The target is a HicA family toxin from a type II toxin-antitoxin system in Pseudomonadota: MNGREFVRRARGYAKRTSQAFSFDARRGKGSHGVLYLGDRRTVVQHGELKPGTLRNMLRQLEIPKEDF

The starting binder is an antibody Fv: VH: QVQLVQSGSEVKKPGASVTVSCKASGYTFTLFAIHWVRQAPGQGLEWIGWILIINGATNYGQKFEDRVSMTRETSISTAYMELRSLRSDDTAVYYCLTRDSLSGGYEYYWGQGTLVTVSS VL: DIQMTQSPSTLSASVGDRVTITCRASQTVYFLLAWYQQKPGKAPNILIYKADNLANGVPARFSGGGSGTEFTLTISGLQPDDFATYYCQQSGYQHTTFGQGTKVEIK

Folding the sequences together gives this model.
């Protein structure tokens, strides 16, 4: 899964849960953007996301793995 | 080390407004949101809303949307909650809370609470 | 908003008893449910997060269970220090909500 697909899926999750969602494409450190979900956020790097990075992003956003 | 210190108790008449302040220390204030919760005497906990400190974005409970404003002053690490058009059933202890959402923690750090009494 | 209903509202038990408190959500909140303990005059303390994870420093006699719409908090071997009010809280939706509370009274 790449960063663009991650943002797309996270937006879908936000819609299903009626949570606030925004993505700031140019505010992240040196790579991609910052994704906001409710009171949480994660940095989204461009390109392919390693399994450990993906797991940490879902943990930071509190997105259930089974619903992503 | 995370500490939230709130302003003192308030007594108000119906129709007035109240602002409760919440000063944060022990962490970088812009990293986490501030949540506000209240508890009427002998009642349960009621969530009011949150503010993202980094950009000022807010999310209010439906019950409060038309009467509440949450703001912050980052230069003094302080968040504010204003509740307008007060009624007697707004009498409660108001709490601010924060948590380390970046490390995925669920542990909230609570302010000491601010009693707001609304009486005619 | 998601309605959170706790049962019972009040529970009387003896030291050493096993007690169970139930929390029901009006629609699925996945695993995004926490349990709090509150003693008079104090802010609530978290006990359980993400349905069944014991918070740091919480005694092992506390445990959480369930998912979706039905959740439990269990105290195995009730102690005098457990006299308190307990709340569930969902955080799976934009407007987080609390249950109405369960007061545990020690006989």
């Amino acid at each position: 899964m790449n960063g663009r697909e991650f943002v797309r899926r996270a937006r879908g999750y936000a819609k299903r849960t009626s949570q606030a969602f925004s993505f700031d494409a140019r505010r992240g450190k040196g790579s991609h953007g910052v994704l906001y979900l409710g009171d949480r956020r994660t940095v989204v790097q461009h390109g392919e996301l390693k399994p450990g990075t993906l797991r940490n992003m879902l943990r930071q956003l509190e997105i259930p793995k089974e619903d992503f | 080390q995370v500490q939230l210190v709130q302003s003192g108790s308030e007594v108000k008449k119906p129709g007035a407004s109240v602002t409760v302040s919440c000063k944060a220390s022990g962490y970088t204030f812009t990293l986490f949101a501030i949540h506000w919760v209240r508890q009427a005497p002998g009642q349960g906990l009621e969530w009011i809303g949150w503010i993202l400190i980094i950009n000022g974005a807010t999310n209010y409970g439906q019950k409060f949307e038309d009467r509440v404003s949450m703001t912050r002053e980052t230069s003094i690490s302080t968040a504010y909650m204003e509740l307008r058009s007060l009624r007697s059933d707004d009498t409660a202890v108001y709490y601010c809370l924060t948590r380390d959402s970046l490390s995925g923690g669920y542990e909230y750090y609570w302010g000491q609470g601010t009693l707001v009494t609304v009486s005619s | 908003d998601i309605q959170m209903t706790q049962s019972p509202s009040t529970l009387s038990a003896s030291v050493g008893d096993r007690v169970t408190i139930t929390c029901r959500a009006s629609q699925t909140v996945y695993f995004l449910l926490a349990w709090y303990q509150q003693k008079p005059g104090k802010a609530p303390n978290i006990l359980i997060y993400k349905a069944d994870n014991l918070a740091n420093g919480v005694p092992a006699r506390f445990s959480g269970g369930g998912s979706g719409t039905e959740f439990t908090l269990t105290i195995s071997g009730l102690q005098p220090d457990d006299f308190a009010t307990y709340y569930c809280q969902q955080s799976g939706y934009q407007h987080t909500t609390f249950g109405q509370g369960t007061k545990v009274e020690i006989k």

Numbering runs sequentially along each chain, with H: marking heavy-chain residues, L: light-chain residues and no prefix the target's. The site spans helices (Y13, T17, R59, Q60), strands (Y36, R40, R41) and loops, including S18–A20, G38–D39 and E62–D67. Initially, the heavy chain gathers around D39 and reaches R41, R59 and E62, while the light chain covers T17, Q19 and P64.

Every structure and binding outcome here comes from computation, with no experiment behind it.

## Round 1: H:S103

H:S103->T, in CDR-H3, is expected to enhance affinity and becomes the current lead. Both residues hydrogen-bond to R59 through the backbone, while elsewhere H:I54 gains packing on Y36. Threonine's branched side chain may steady the loop, though the local contacts don't explain the gain.

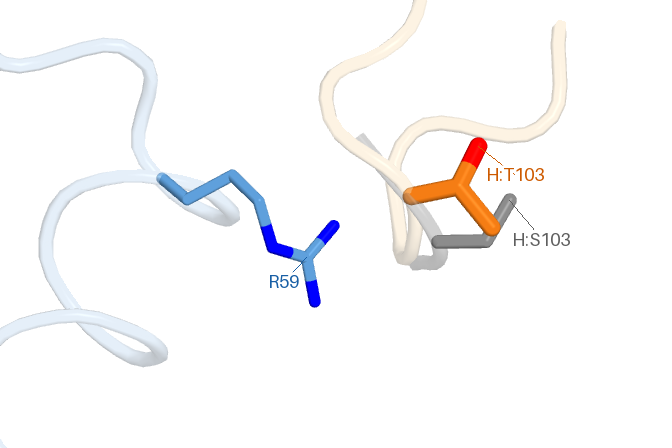
H:S103->T beside R59, with the old side chain gray, the new one orange and target residues blue. The close-ups each come from a single predicted structure, whose polar contacts are dashed; the text counts only contacts that most of the models share.

## Round 2: H:H35

H:H35->F, in CDR-H1, ranks worse than the current lead. Histidine hydrogen-bonds to D39, whereas phenylalanine can only pack against it. H:S101 picks up contacts with D39, but H:W50 loses its packing there and H:I54 leaves Y36. The carboxylate probably prefers a polar partner.

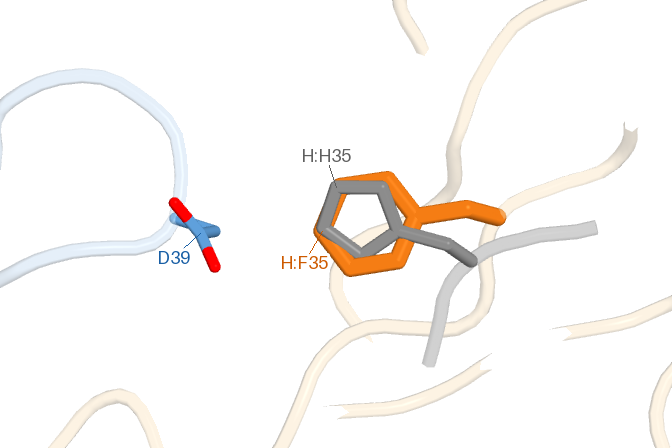
H:H35->F next to D39.

## Round 3: L:Q94

With L:Q94->W, in CDR-L3, computed binding goes down sharply. Glutamine packs on S18 and makes a backbone-to-backbone hydrogen bond with T17. The tryptophan variant yields no reliable pose, so crowding by the large ring is only a guess.

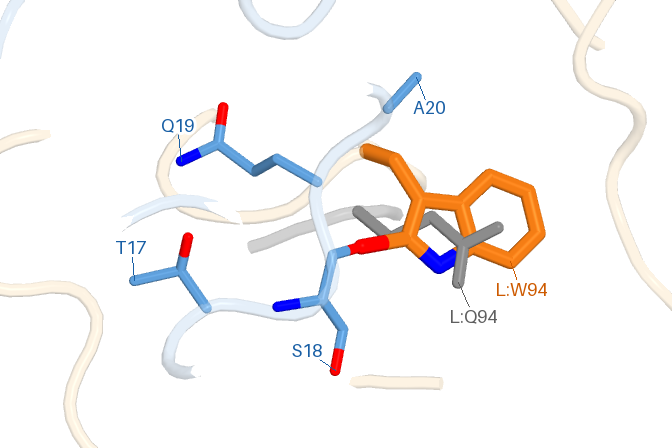
L:Q94->W with T17, S18, Q19 and A20.

## Round 4: H:R99

H:R99->G is predicted to be strongly deleterious. This CDR-H3 arginine forms salt bridges with both D39 and E62, despite the like charge of R40 nearby. With glycine, the complex cannot be modelled with confidence, plausibly because both acids lose their partner and the loop becomes more flexible.

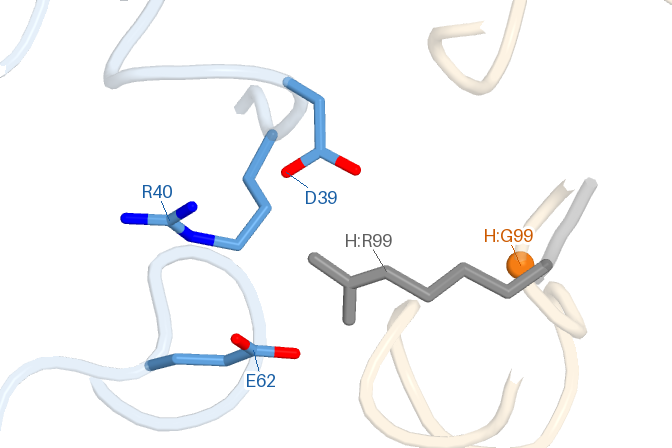
H:R99->G laid onto the earlier design's pose, with D39, R40 and E62.

## Round 5: H:A33

H:A33->K, in CDR-H1, ranks far worse. Alanine only grazes D39, and the lysine variant has no trustworthy pose. A positive charge near an aspartate looks attractive, but there may be no room for a long side chain where H:H35 and H:R99 already converge.

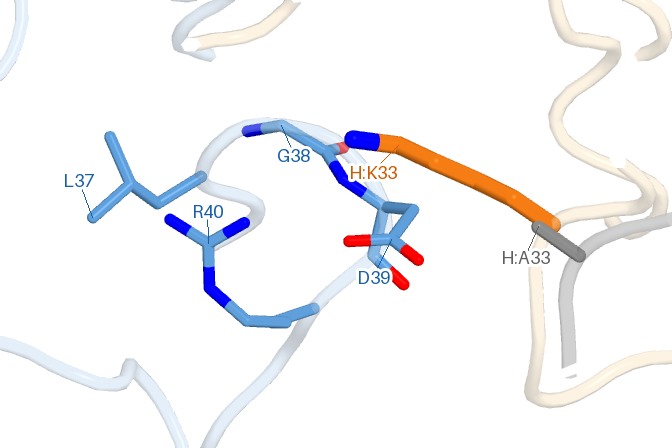
H:A33->K laid onto the earlier design's pose, with L37, G38, D39 and R40.

## Round 6: L:Y93

L:Y93->E is expected to reduce affinity greatly. Tyrosine packs on T17, while glutamate hardly reaches T17 or Q19. Two hydrogen bonds also vanish, L:Y30 to D67 and L:Q94 to T17, suggesting that the ring helps seat the light chain against the target.

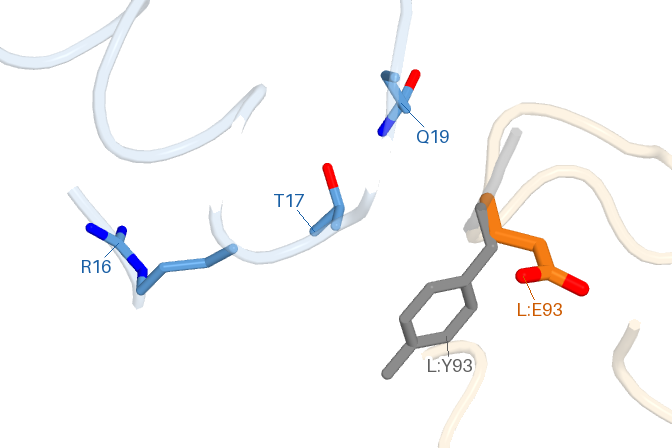
L:Y93->E with R16, T17 and Q19.

## Round 7: H:L52

Computed binding goes down with H:L52->M, in CDR-H2. Leucine packs on Y36 and D39, but methionine keeps only D39. New packing of H:H35 on D39 and H:W50 on A20 doesn't compensate. Leucine's branched shape may fit the aromatic neighbor better than a flexible chain does.

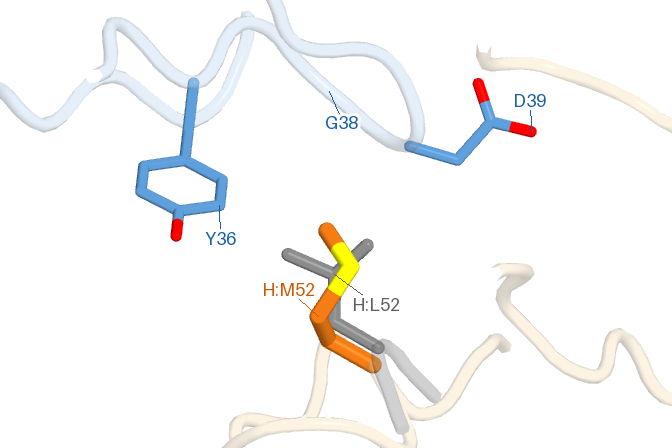
H:L52->M with Y36, G38 and D39.

## Round 8: H:G104

H:G104->P is predicted to be beneficial and joins H:T103 in the current lead. Glycine merely brushes R59, whereas proline packs on it. H:A33 and H:H35 also gain packing on D39, and H:Y106 hydrogen-bonds to E62. Proline restricts the backbone, so it may hold CDR-H3 in a shape that suits the site.

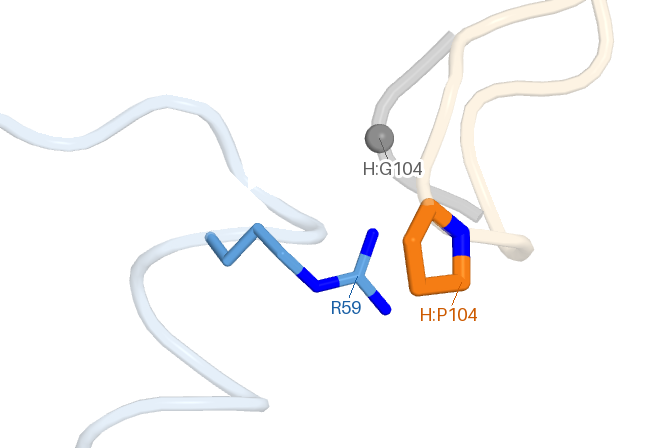
H:G104->P beside R59, with the old binder laid onto the new pose.

## Round 9: L:Q94

L:Q94->D ranks worse than the new lead. Aspartate packs on Q19 and hydrogen-bonds to the A20 backbone, and L:K50 gains packing on E62, but this position's contacts with T17 and S18 are gone. Since tryptophan also fares poorly, glutamine may best support the backbone pairing with T17.

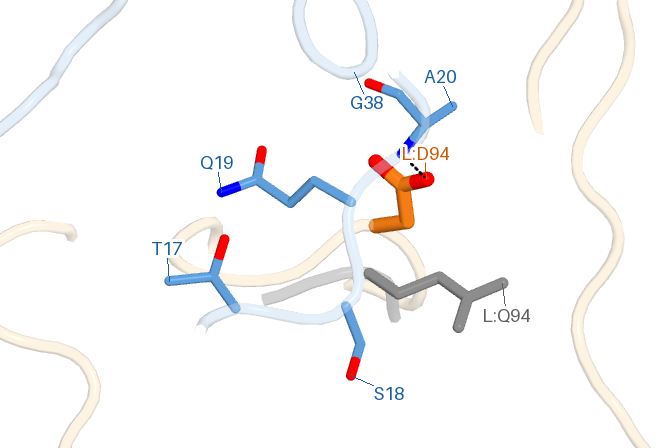
L:Q94->D with T17, S18, Q19, A20 and G38.

## Round 10: H:I54

H:I54->L, in CDR-H2, is expected to reduce affinity. Both isomers pack on Y36, and H:L52 even gains contact with D39. Over on the light chain, L:Q94 loses its backbone bond to T17. That could reflect a small shift in pose, but nothing local explains the result.

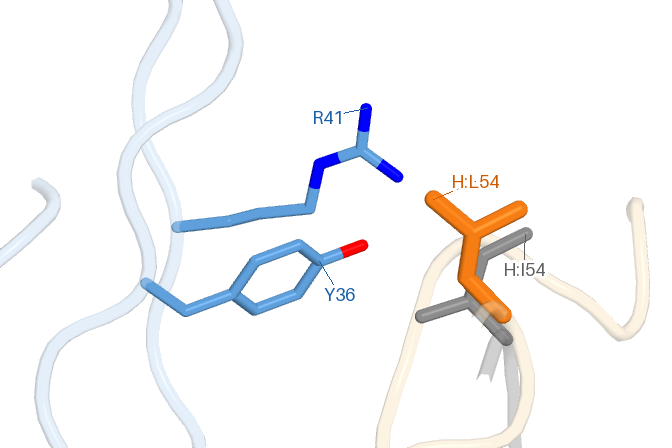
H:I54->L with Y36 and R41.

## Round 11: L:F31

L:F31->L, in CDR-L1, is predicted to be deleterious. Phenylalanine packs on P64, a familiar pairing of aromatic ring and proline, while leucine just skims E66. L:Y30 loses its P64 packing and D67 hydrogen bond, and H:L102 leaves R41. Hydrophobicity alone seems insufficient here.

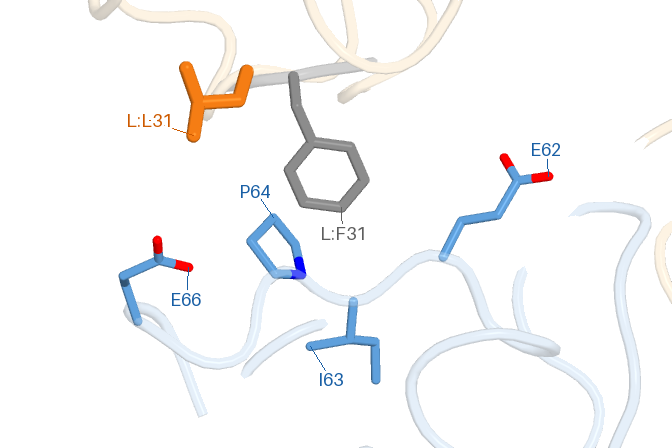
L:F31->L with E62, I63, P64 and E66.

## Round 12: H:L102

H:L102->D ranks worse. Leucine packs on R41 and Q60, and aspartate trades that packing for a salt bridge with R41, keeping the backbone hydrogen bonds to R59 and Q60. The ion pair may not repay the lost nonpolar contact and the cost of stripping water from a charge.

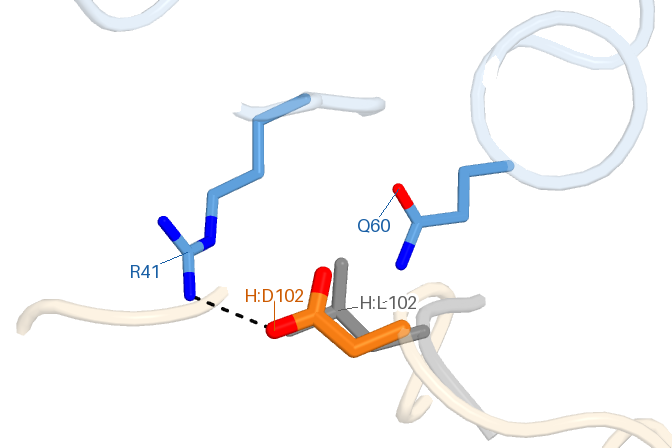
H:L102->D with R41 and Q60.

## Round 13: L:G92

Computed binding falls steeply with L:G92->L, in CDR-L3. Glycine makes a backbone hydrogen bond to Q19, while leucine has no lasting target contact. Other light-chain residues gain packing on E62 and Q19, but H:L52 loses Y36 and H:L102 loses contacts with R59 and Q60. Adding a side chain may reshape the loop and tilt the Fv.

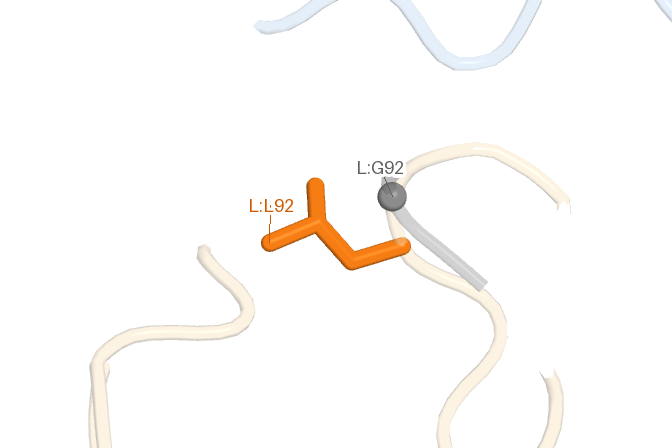
L:G92->L, with no target residue near enough to draw.

## Round 14: H:P104

H:P104->L is expected to reduce affinity substantially. Proline's packing on R59 dwindles to a faint touch, and although H:L52 gains D39, H:A33 loses it and H:L102 loses R41. With both glycine and leucine ranking below proline, the ring's shape and rigidity probably matter more than bulk.

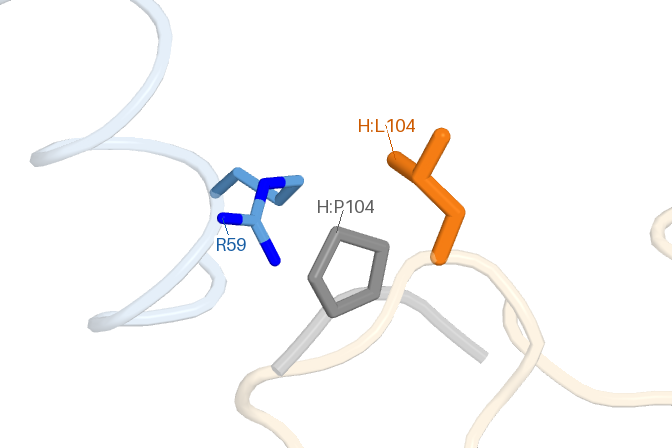
H:P104->L beside R59.

## Round 15: L:G92

L:G92->N is predicted to be deleterious. The backbone bond to Q19 gives way to glancing contact with Y13 and Q19, and L:Q94 loses its bond to T17. A polar side chain thus appears to disturb CDR-L3 too, though it costs less than leucine.

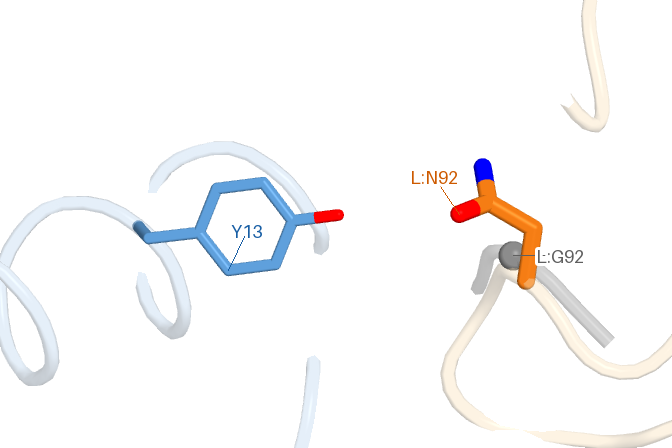
L:G92->N near Y13.

## Round 16: L:G92

L:G92->Y ranks worse. Tyrosine keeps the Q19 bond, packs on Y13, T17 and P64, and hydrogen-bonds to D67. Neighbors add packing too, while H:L102 loses its backbone bond to Q60. These richer contacts don't explain the ranking. One possibility, consistent with all three replacements, is that the loop needs glycine's backbone freedom.

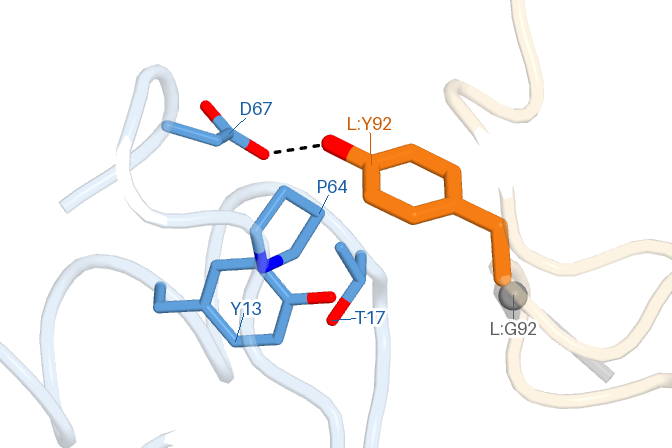
L:G92->Y with Y13, T17, P64 and D67.

## What the predictions favor

The best design carries H:S103->T and H:G104->P and ranks far better than the start, with moderate confidence in its predicted interface: VH: QVQLVQSGSEVKKPGASVTVSCKASGYTFTLFAIHWVRQAPGQGLEWIGWILIINGATNYGQKFEDRVSMTRETSISTAYMELRSLRSDDTAVYYCLTRDSLTPGYEYYWGQGTLVTVSS VL: DIQMTQSPSTLSASVGDRVTITCRASQTVYFLLAWYQQKPGKAPNILIYKADNLANGVPARFSGGGSGTEFTLTISGLQPDDFATYYCQQSGYQHTTFGQGTKVEIK

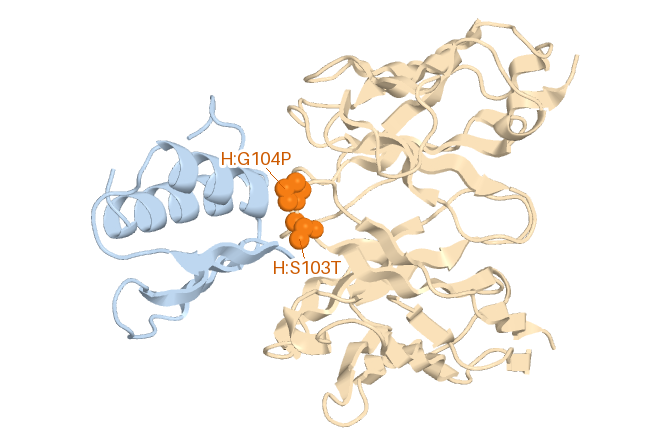
The final complex, with the target pale blue, the binder pale orange and side chains that differ from the start as orange spheres.

Around D39 and E62, the predictions favor arginine at H:99 to bridge both acids, histidine at H:35 as a hydrogen-bond partner, and a small residue at H:33. In CDR-H3, they prefer leucine at H:102 against R41 and Q60, threonine at H:103, and proline at H:104 against R59. Y36 is best served by H:L52 and H:I54, where even conservative swaps rank worse.

On the light chain, they favor aromatic rings at L:31 and L:93, facing P64 and T17, with L:G92 and L:Q94 supplying backbone bonds to Q19 and T17.

The modelled results argue against trading packing residues for acids, putting large side chains at H:33, L:92 or L:94, and assuming that an extra salt bridge or more contacts will make a better design.